Designing a minibinder against a putative polyhydroxyalkanoic acid system protein

A phenylalanine stands in a loop at the edge of this site, beside a largely hydrophobic groove formed by strands and helices. The target is a putative polyhydroxyalkanoic acid system protein from Alphaproteobacteria, possibly one domain of it. All structures and binding outcomes here are computer predictions, not measurements.

Target sequence: MAKVEVSIPHSLGKDEAARRIKAGLEKAQGGFAGLTLTDQTWTGDTMVFKAGAMGQSVPGEIDVAEQSVRIAVDLPFFLAAMAETAKGMIEKQGQLLLEKK

Starting binder sequence: NELEELIKEGNVDEAVNLFKKEIKNSEFFSEHTKEAAIAFLEKFKEEVEEMEEEEGEGEEERRKALIRALPTYLAVVLLINSIIDWLRQ

This is the structural model for those sequences.
């Protein structure tokens, strides 16, 4: 199982960060065709979910902290060796956006 | 639908082209999120094309499995970048 993990710094505080994420996810209902985020369950400051498209999904979680948000997604085990390339691309894109901010 | 058939056939070029069109036409995503998704799609296509240059029966199966995972990887890219947008509003 390959894990994609991105940590996003912020200065909002945990309650405001969680509020923005919840609001954004609600608005994302009916967004990009084929994109799904299902089984969203909040337990305290952690949300677990399934992310995917076209009948496929992978489990993930979001941990909201006072100065950061951690996003983690577990790629399928069968794809782990091939997913190392994809994991690198996904994490690099997240880092580039953080640098641009 | 057309994207599902392209993915099943392993036609990464056309699948990437259709995803790029849908992303460019979206009114939901920010321009930065669109740029990140398009850049990811281009890198994904390059990696798949490099696999085609390698010989081996196991390599073709890896290539097909990677292409079938494209929509899920794209969904993750869009999610992460959208969360960054929302935190940076």
């Amino acid at each position: 199982m390959a894990k994609v993990e991105v940590s996003i710094p912020h200065s909002l505080g945990k309650d405001e960060a969680a509020r923005r994420i919840k609001a954004g996810l609600e608005k994302a209902q009916g967004g990009f065709a084929g994109l799904t985020l299902t089984d969203q369950t909040w337990t305290g400051d952690t949300m677990v979910f399934k992310a995917g498209a076209m009948g496929q999904s992978v489990p993930g979680e979001i941990d909201v902290a006072e100065q950061s948000v951690r996003i983690a997604v577990d790629l399928p085990f069968f794809l782990a060796a091939m997913a190392e390339t994809a994991k690198g691309m996904i994490e690099k894109q997240g880092q580039l956006l953080l640098e641009k901010k | 639908n057309e994207l599902e058939e392209l993915i099943k056939e392993g036609n990464v070029d056309e699948a990437v082209n259709l995803f790029k069109k849908e992303i460019k036409n979206s009114e939901f995503f920010s321009e930065h999120t669109k740029e990140a998704a398009i850049a990811f799609l281009e890198k994904f296509k390059e990696e798949v094309e490099e696999m085609e240059e390698e010989e081996g029966e196991g390599e073709e199966e890896r290539r097909k499995a990677l292409i079938r995972a494209l929509p899920t990887y794209l969904a993750v890219v869009l999610l992460i970048n959208s969360i960054i947008d929302w935190l940076r509003q």

That phenylalanine is the target's F32, and the binder's F19, E22, I23, F29 and L78 gather around it. The binder has 89 residues and four helices, with helix 4 lying along the groove. Each step is made on, and compared with, the working design, meaning the best so far. Mutations are always in the binder.

1. The mutation is L to H at position 87, near the end of helix 4. The predicted effect is negative. The leucine sits among the target's I8, L12, A17, I21 and V69 and makes a backbone hydrogen bond to its R20. Histidine gives up all of these and meets the target's L97 instead. A polar ring probably suits this hydrophobic pocket poorly, and the starting design stays.

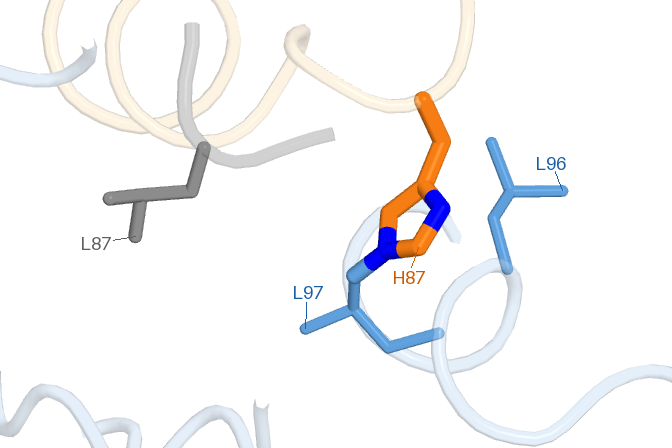
L to H at position 87 near target L96 and L97, with the old binder laid onto the new pose, the old side chain gray, the new one orange and target residues blue. Only one of the repeated predictions is pictured each time, with dashes for its possible hydrogen bonds; the text counts only contacts that most of the models share.

2. Four mutations come together: I to L at position 23, F to L at positions 28 and 29, and A to S at position 39. The predicted effect is neutral. The leucines at 23 and 29 still touch the target's F32, while the one at 28 lets go of its K27 and A28. The serine only grazes the target's M89. The set is not kept, but it suggests that the binder's loop can do without these aromatic rings.

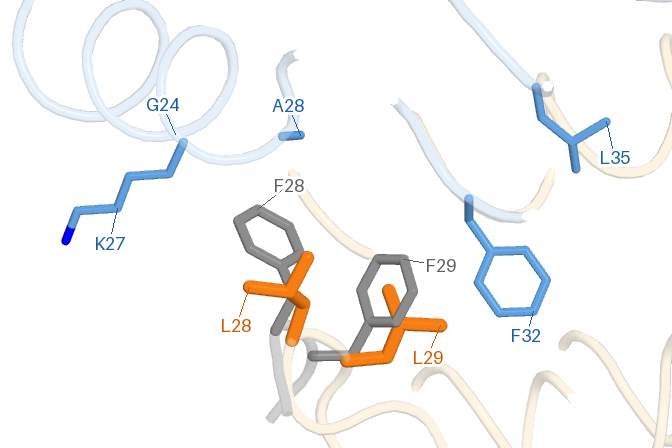
F to L at positions 28 and 29, with target G24, K27, A28, F32 and L35.

3. Changing A to K at position 65, early in helix 4, has a neutral predicted effect. Alanine and lysine both rest against the target's F78, so the longer, charged side chain finds no new partner. The working design keeps alanine.

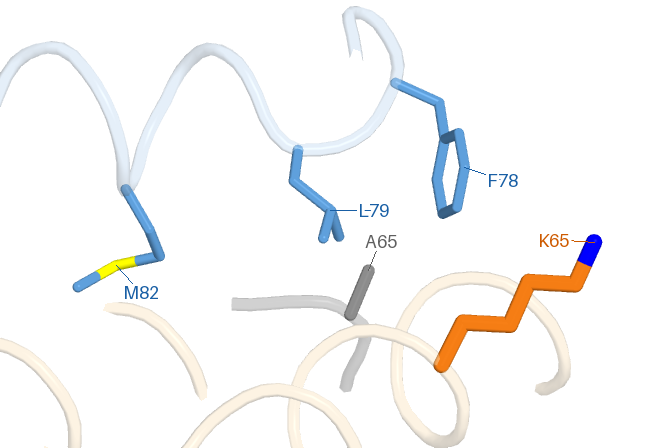
A to K at position 65, with target F78, L79 and M82.

4. With A to E at position 39, in helix 3, predicted binding is essentially unchanged. Alanine has no lasting contact with the target, and glutamate merely brushes its Q93. The position appears too peripheral for the charge to matter, and the mutation is dropped.

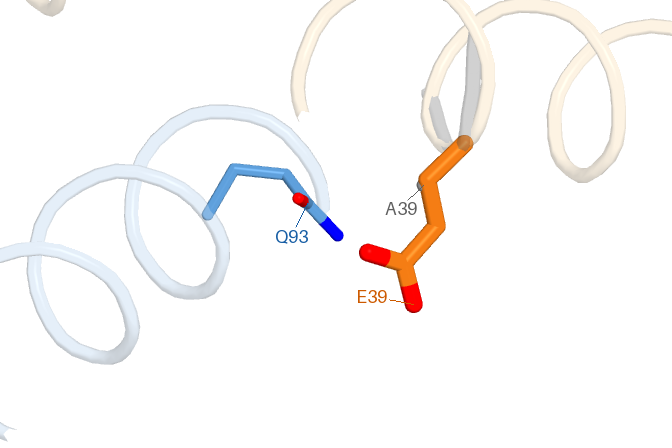
A to E at position 39, with target Q93.

5. Helix 4 receives R to M at position 68, T to I at position 72, Y to L at position 73 and W to A at position 86. The predicted effect is positive. Arginine only skims the target's Q56, whereas the methionine residue forms a backbone hydrogen bond to it. Isoleucine keeps threonine's contacts with the target's G52 and V58 and adds A51, A53 and Q56, plausibly covering that strand surface better. Position 73 moves from the target's L75 to its L79 and M82. Position 86 leaves the target's G24 and L25 but retains its backbone bond to R20. No single mutation can be credited, and all four enter the working design.

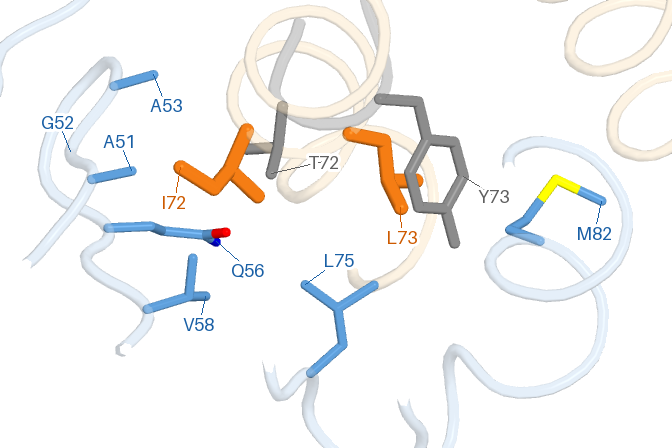
T to I at position 72 and Y to L at position 73, with target A51, G52, A53, Q56, V58, L75 and M82.

6. For N to K at position 17, in helix 2, the predicted effect is negligible. Neither side chain engages the target, which probably explains why the added charge makes no difference. Asparagine stays.

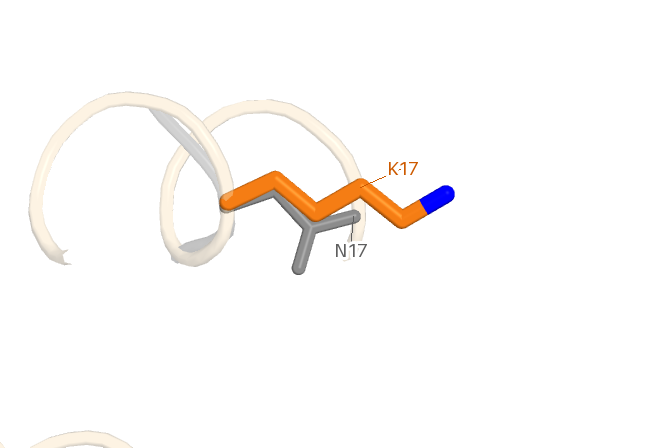
N to K at position 17, with no target residue close enough to be drawn.

7. This step combines N to F at position 81, I to N at position 83, L to F at position 87 and Q to G at position 89. The predicted effect is negative. The ring at 81 adds the target's Q93 to an existing contact with I90, and the ring at 87 stays in the pocket around the target's I8, A17 and V69. Glycine loses a faint contact with the target's R20. At 83, an isoleucine against the target's L25 and I71 gives way to an amide beside I21, G24 and I71. Burying that polar group is a plausible cost, though the step does not isolate it. None is kept.

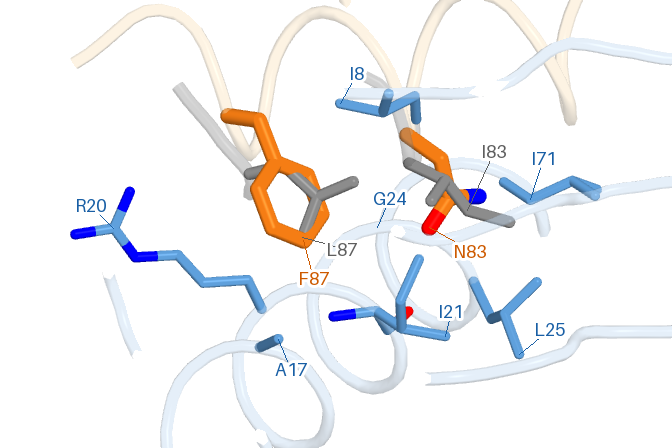
L to F at position 87 and I to N at position 83, with target I8, A17, R20, I21, G24, L25 and I71.

8. Next is L to M at position 78, in the middle of helix 4, and its predicted effect is negative. Both residues lie against the target's F32, and the binder's R88 even gains a hydrogen bond to the backbone of the target's P9. The contacts do not explain the decline, although branched leucine may fit the ring better than flexible methionine. Leucine is retained.

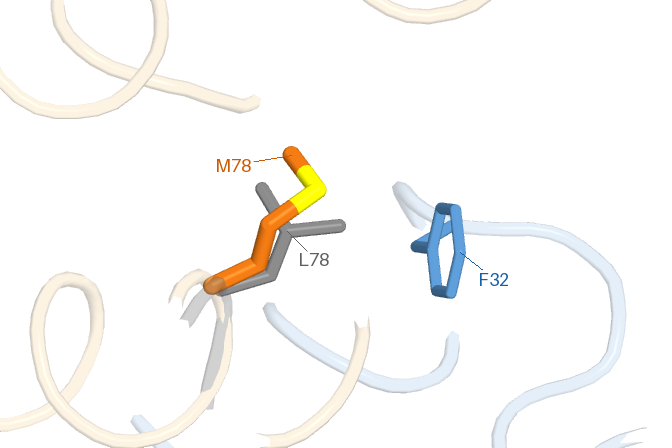
L to M at position 78, with target F32.

9. Changing P to I at position 71, in helix 4, has a negative predicted effect. Proline nestles against the target's M54, while isoleucine makes only glancing contact with its F32, G34 and A53. The binder's neighboring I72 also loses the target's G52. Proline's compact ring, or the local helix shape it imposes, may suit this spot, and it stays.

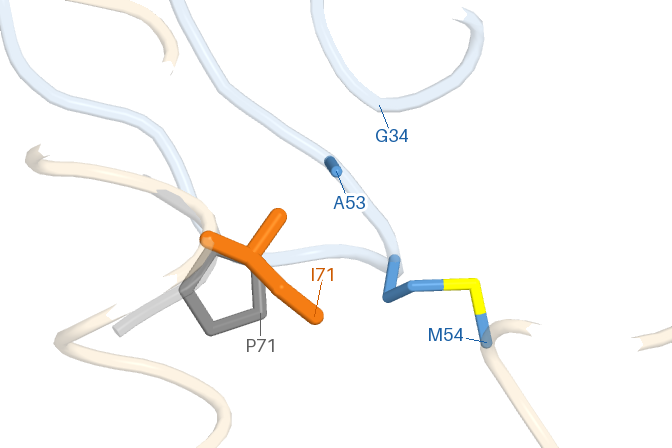
P to I at position 71, with target G34, A53 and M54.

10. With L to E at position 79, also in helix 4, the predicted effect is negative. Leucine fills a hydrophobic space among the target's L25, A28, L37 and F49. Glutamate loses L37 and F49 and touches its surroundings only lightly. A carboxylate is costly to remove from water without a compensating partner, which is the likely difficulty here. The mutation is discarded.

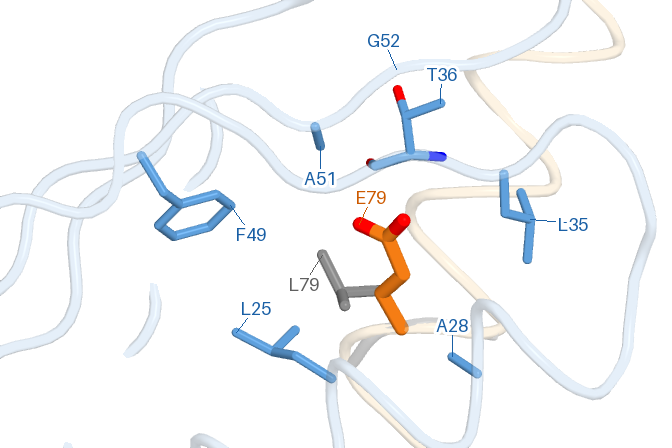
L to E at position 79, with target L25, A28, L35, T36, F49, A51 and G52.

11. The mutation is V to F at position 77, in helix 4. The predicted effect is positive. In the working design, valine reaches only the target's A86, while phenylalanine spans A86, M89 and I90 along the same helix. The binder's F40 also picks up the target's M89, and its H32 gains a backbone hydrogen bond to the target's Q93. The larger ring appears to fill hydrophobic space that valine leaves open, and it joins the working design.

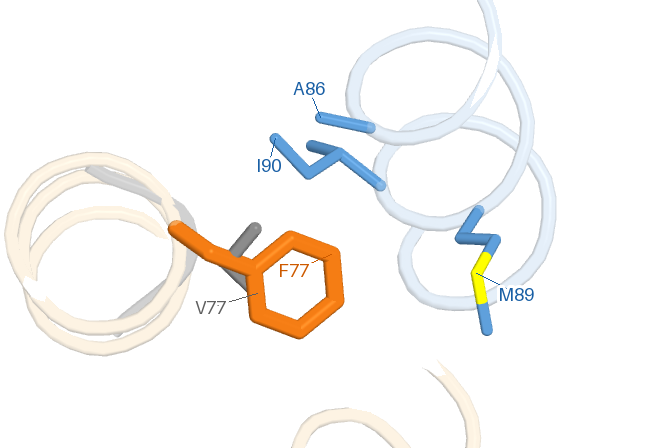
V to F at position 77, with target A86, M89 and I90.

12. A to K at position 65 returns on the updated working design, with a neutral predicted effect. Either residue contacts the target's F78, as in step 3. The position seems tolerant in both backgrounds, and alanine remains.

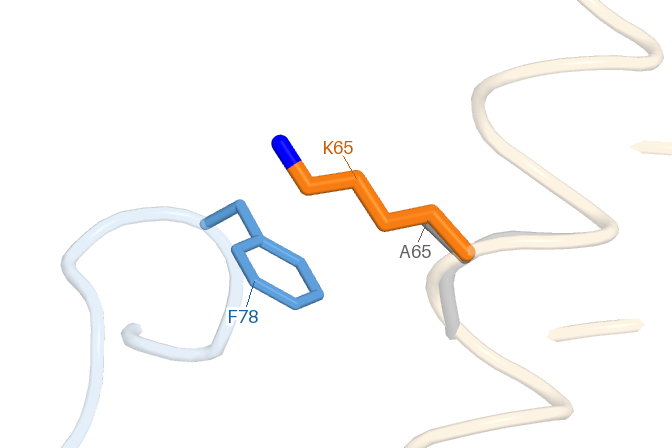
A to K at position 65, with target F78.

13. A to E at position 39 is also repeated, and the predicted effect is neutral. Glutamate leans on the target's M89, which alanine only grazes, but the binder's H32 loses its backbone bond to the target's Q93. These changes may offset each other, and the mutation is not adopted.

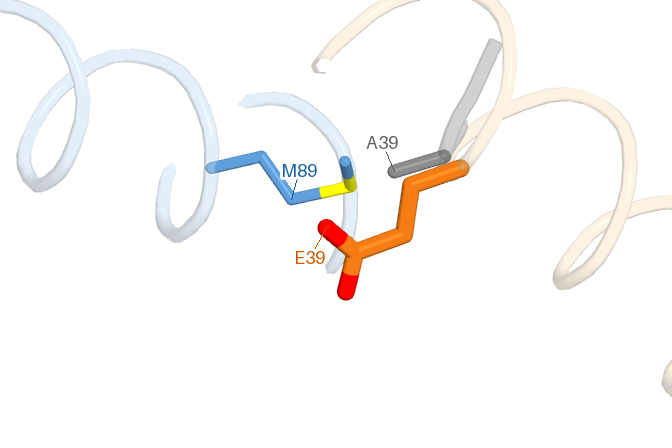
A to E at position 39, with target M89.

14. For N to H at position 81, in helix 4, the predicted effect is negative. Asparagine lightly touches the target's I90 and Q93, whereas histidine presses against both and hydrogen bonds to Q93. Meanwhile, the binder's H32 loses both its bond to the target's Q93 and its contact with L97. The new interaction may come at the expense of helix 3, so a local gain need not help the whole interface. Asparagine stays.

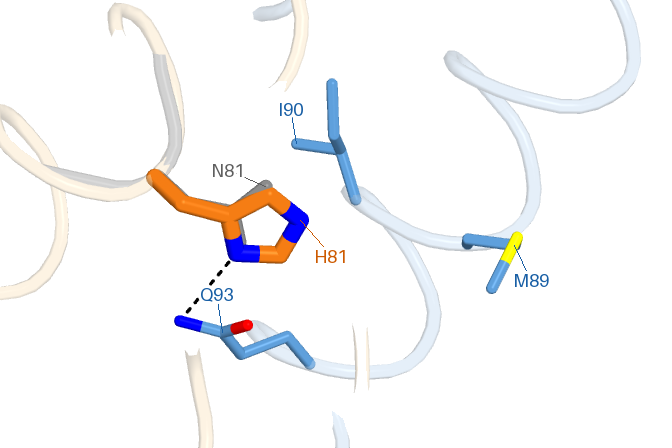
N to H at position 81, with target M89, I90 and Q93.

15. Helix 4 takes F to W at position 77, S to P at position 82, I to R at position 83 and I to L at position 84. The predicted effect is strongly negative. The binder shifts on the target, and tryptophan meets the target's I90 and Q93 but not A86 or M89. Proline gives up serine's contacts with the target's G24 and A28, while leucine keeps I8 and adds I71. Arginine forms a salt bridge with the target's D39 and a hydrogen bond to the L25 backbone, but brings charge among I21, L25 and I62. That charge and a proline within the helix are both plausible causes, and they cannot be separated from the other changes. The set is rejected.

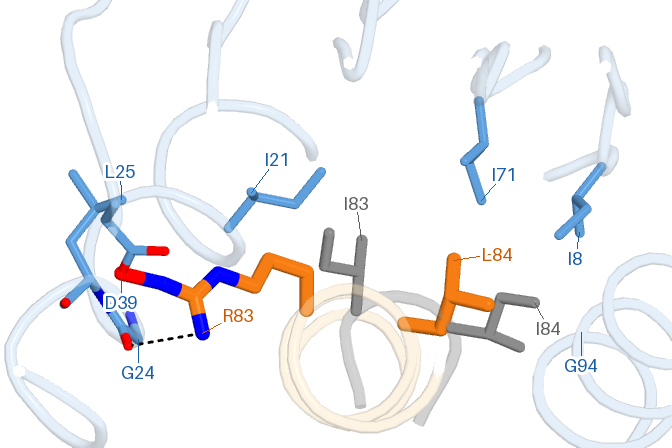
I to R at position 83 and I to L at position 84, with target I8, I21, G24, L25, D39, I71 and G94.

16. Changing F to M at position 77 has a negative predicted effect. Methionine keeps the target's A86 and I90 but misses M89, and the binder's M68 loses its backbone bond to the target's Q56. Together with step 11, this suggests that the size and shape of the phenyl ring matter beyond hydrophobicity alone. Phenylalanine stays.

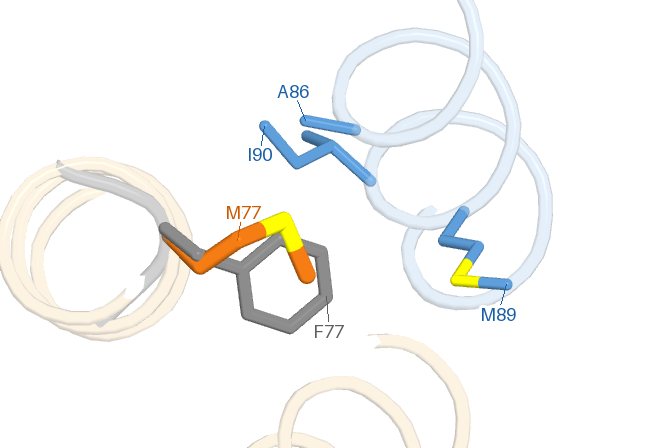
F to M at position 77, with target A86, M89 and I90.

17. With K to D at position 43, in helix 3, the predicted effect is negative. Lysine lies against the target's T85, while aspartate forms a salt bridge with its K92. The binder's F40 trades the target's M82 and T85 for I90, and its H32 loses the bond to the target's Q93. The new ion pair apparently fails to compensate for this rearrangement, so lysine is retained.

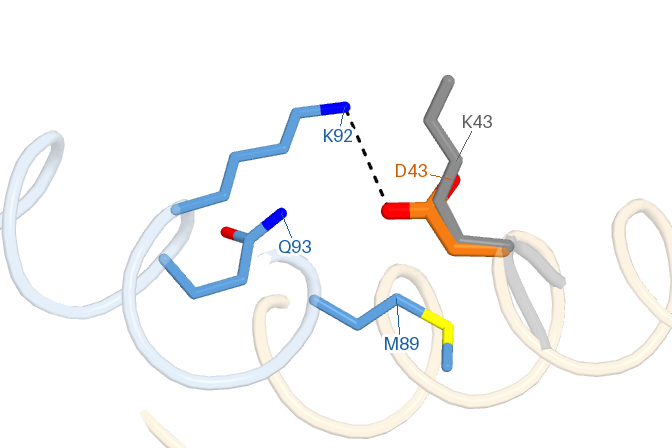
K to D at position 43, with target M89, K92 and Q93 and the old binder laid onto the new pose.

18. The mutations are E to L at position 4, I to T at position 7, E to Q at position 47 and A to V at position 86. The predicted effect is negative. In helix 1, leucine firms up a faint contact with the target's M54, while threonine loses one. Glutamine keeps the target's M82 and adds a hydrogen bond to T85, and valine adds the target's G24 alongside R20. Elsewhere, the binder's L3, F40 and S82 lose the target's M54, T85 and A28, respectively. The contacts point to no single cause, and none of the mutations is kept.

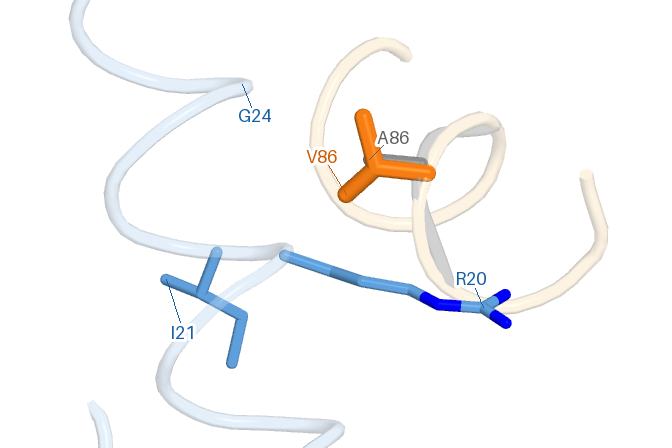
A to V at position 86, with target R20, I21 and G24.

The best design is the one from step 11, carrying M68, I72, L73, F77 and A86. Relative to the start, the predicted effect is strongly positive, and the interface is modelled with confidence.

Final binder sequence: NELEELIKEGNVDEAVNLFKKEIKNSEFFSEHTKEAAIAFLEKFKEEVEEMEEEEGEGEEERRKALIMALPILLAVFLLINSIIDALRQ

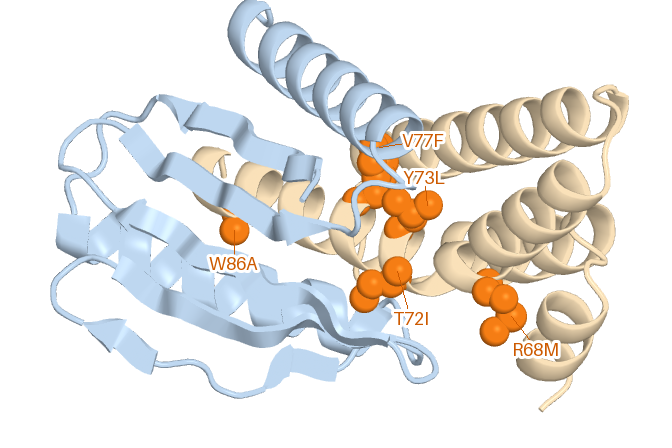
The whole final complex, with the target pale blue, the binder pale orange and side chains that differ from the start as orange spheres.

For this target, the predictions favor a binder whose helix 4 presents a well-fitted hydrophobic face. They favor leucine at 79 against the target's L25, L37 and F49, and leucine at 87 against its I8, A17 and V69, with isoleucines at 80, 83 and 84 lining the groove between. Position 77 does best with phenylalanine across the target's A86, M89 and I90. Leucine is preferred at 78 beside the target's F32, and proline at 71 beside its M54. Methionine at 68, isoleucine at 72, leucine at 73 and alanine at 86 are favored as a group.

At the margins, the predictions favor keeping the binder's N81 and K43, which accompany helix 3 contacts along the target's M82 to L97, while binder positions 17, 39 and 65 tolerate the charges tried. They argue against polar or charged side chains at 79 and 87, and less certainly against such side chains at 83 or proline at 82. They also caution against adding a hydrogen bond or salt bridge at the expense of the surrounding fit.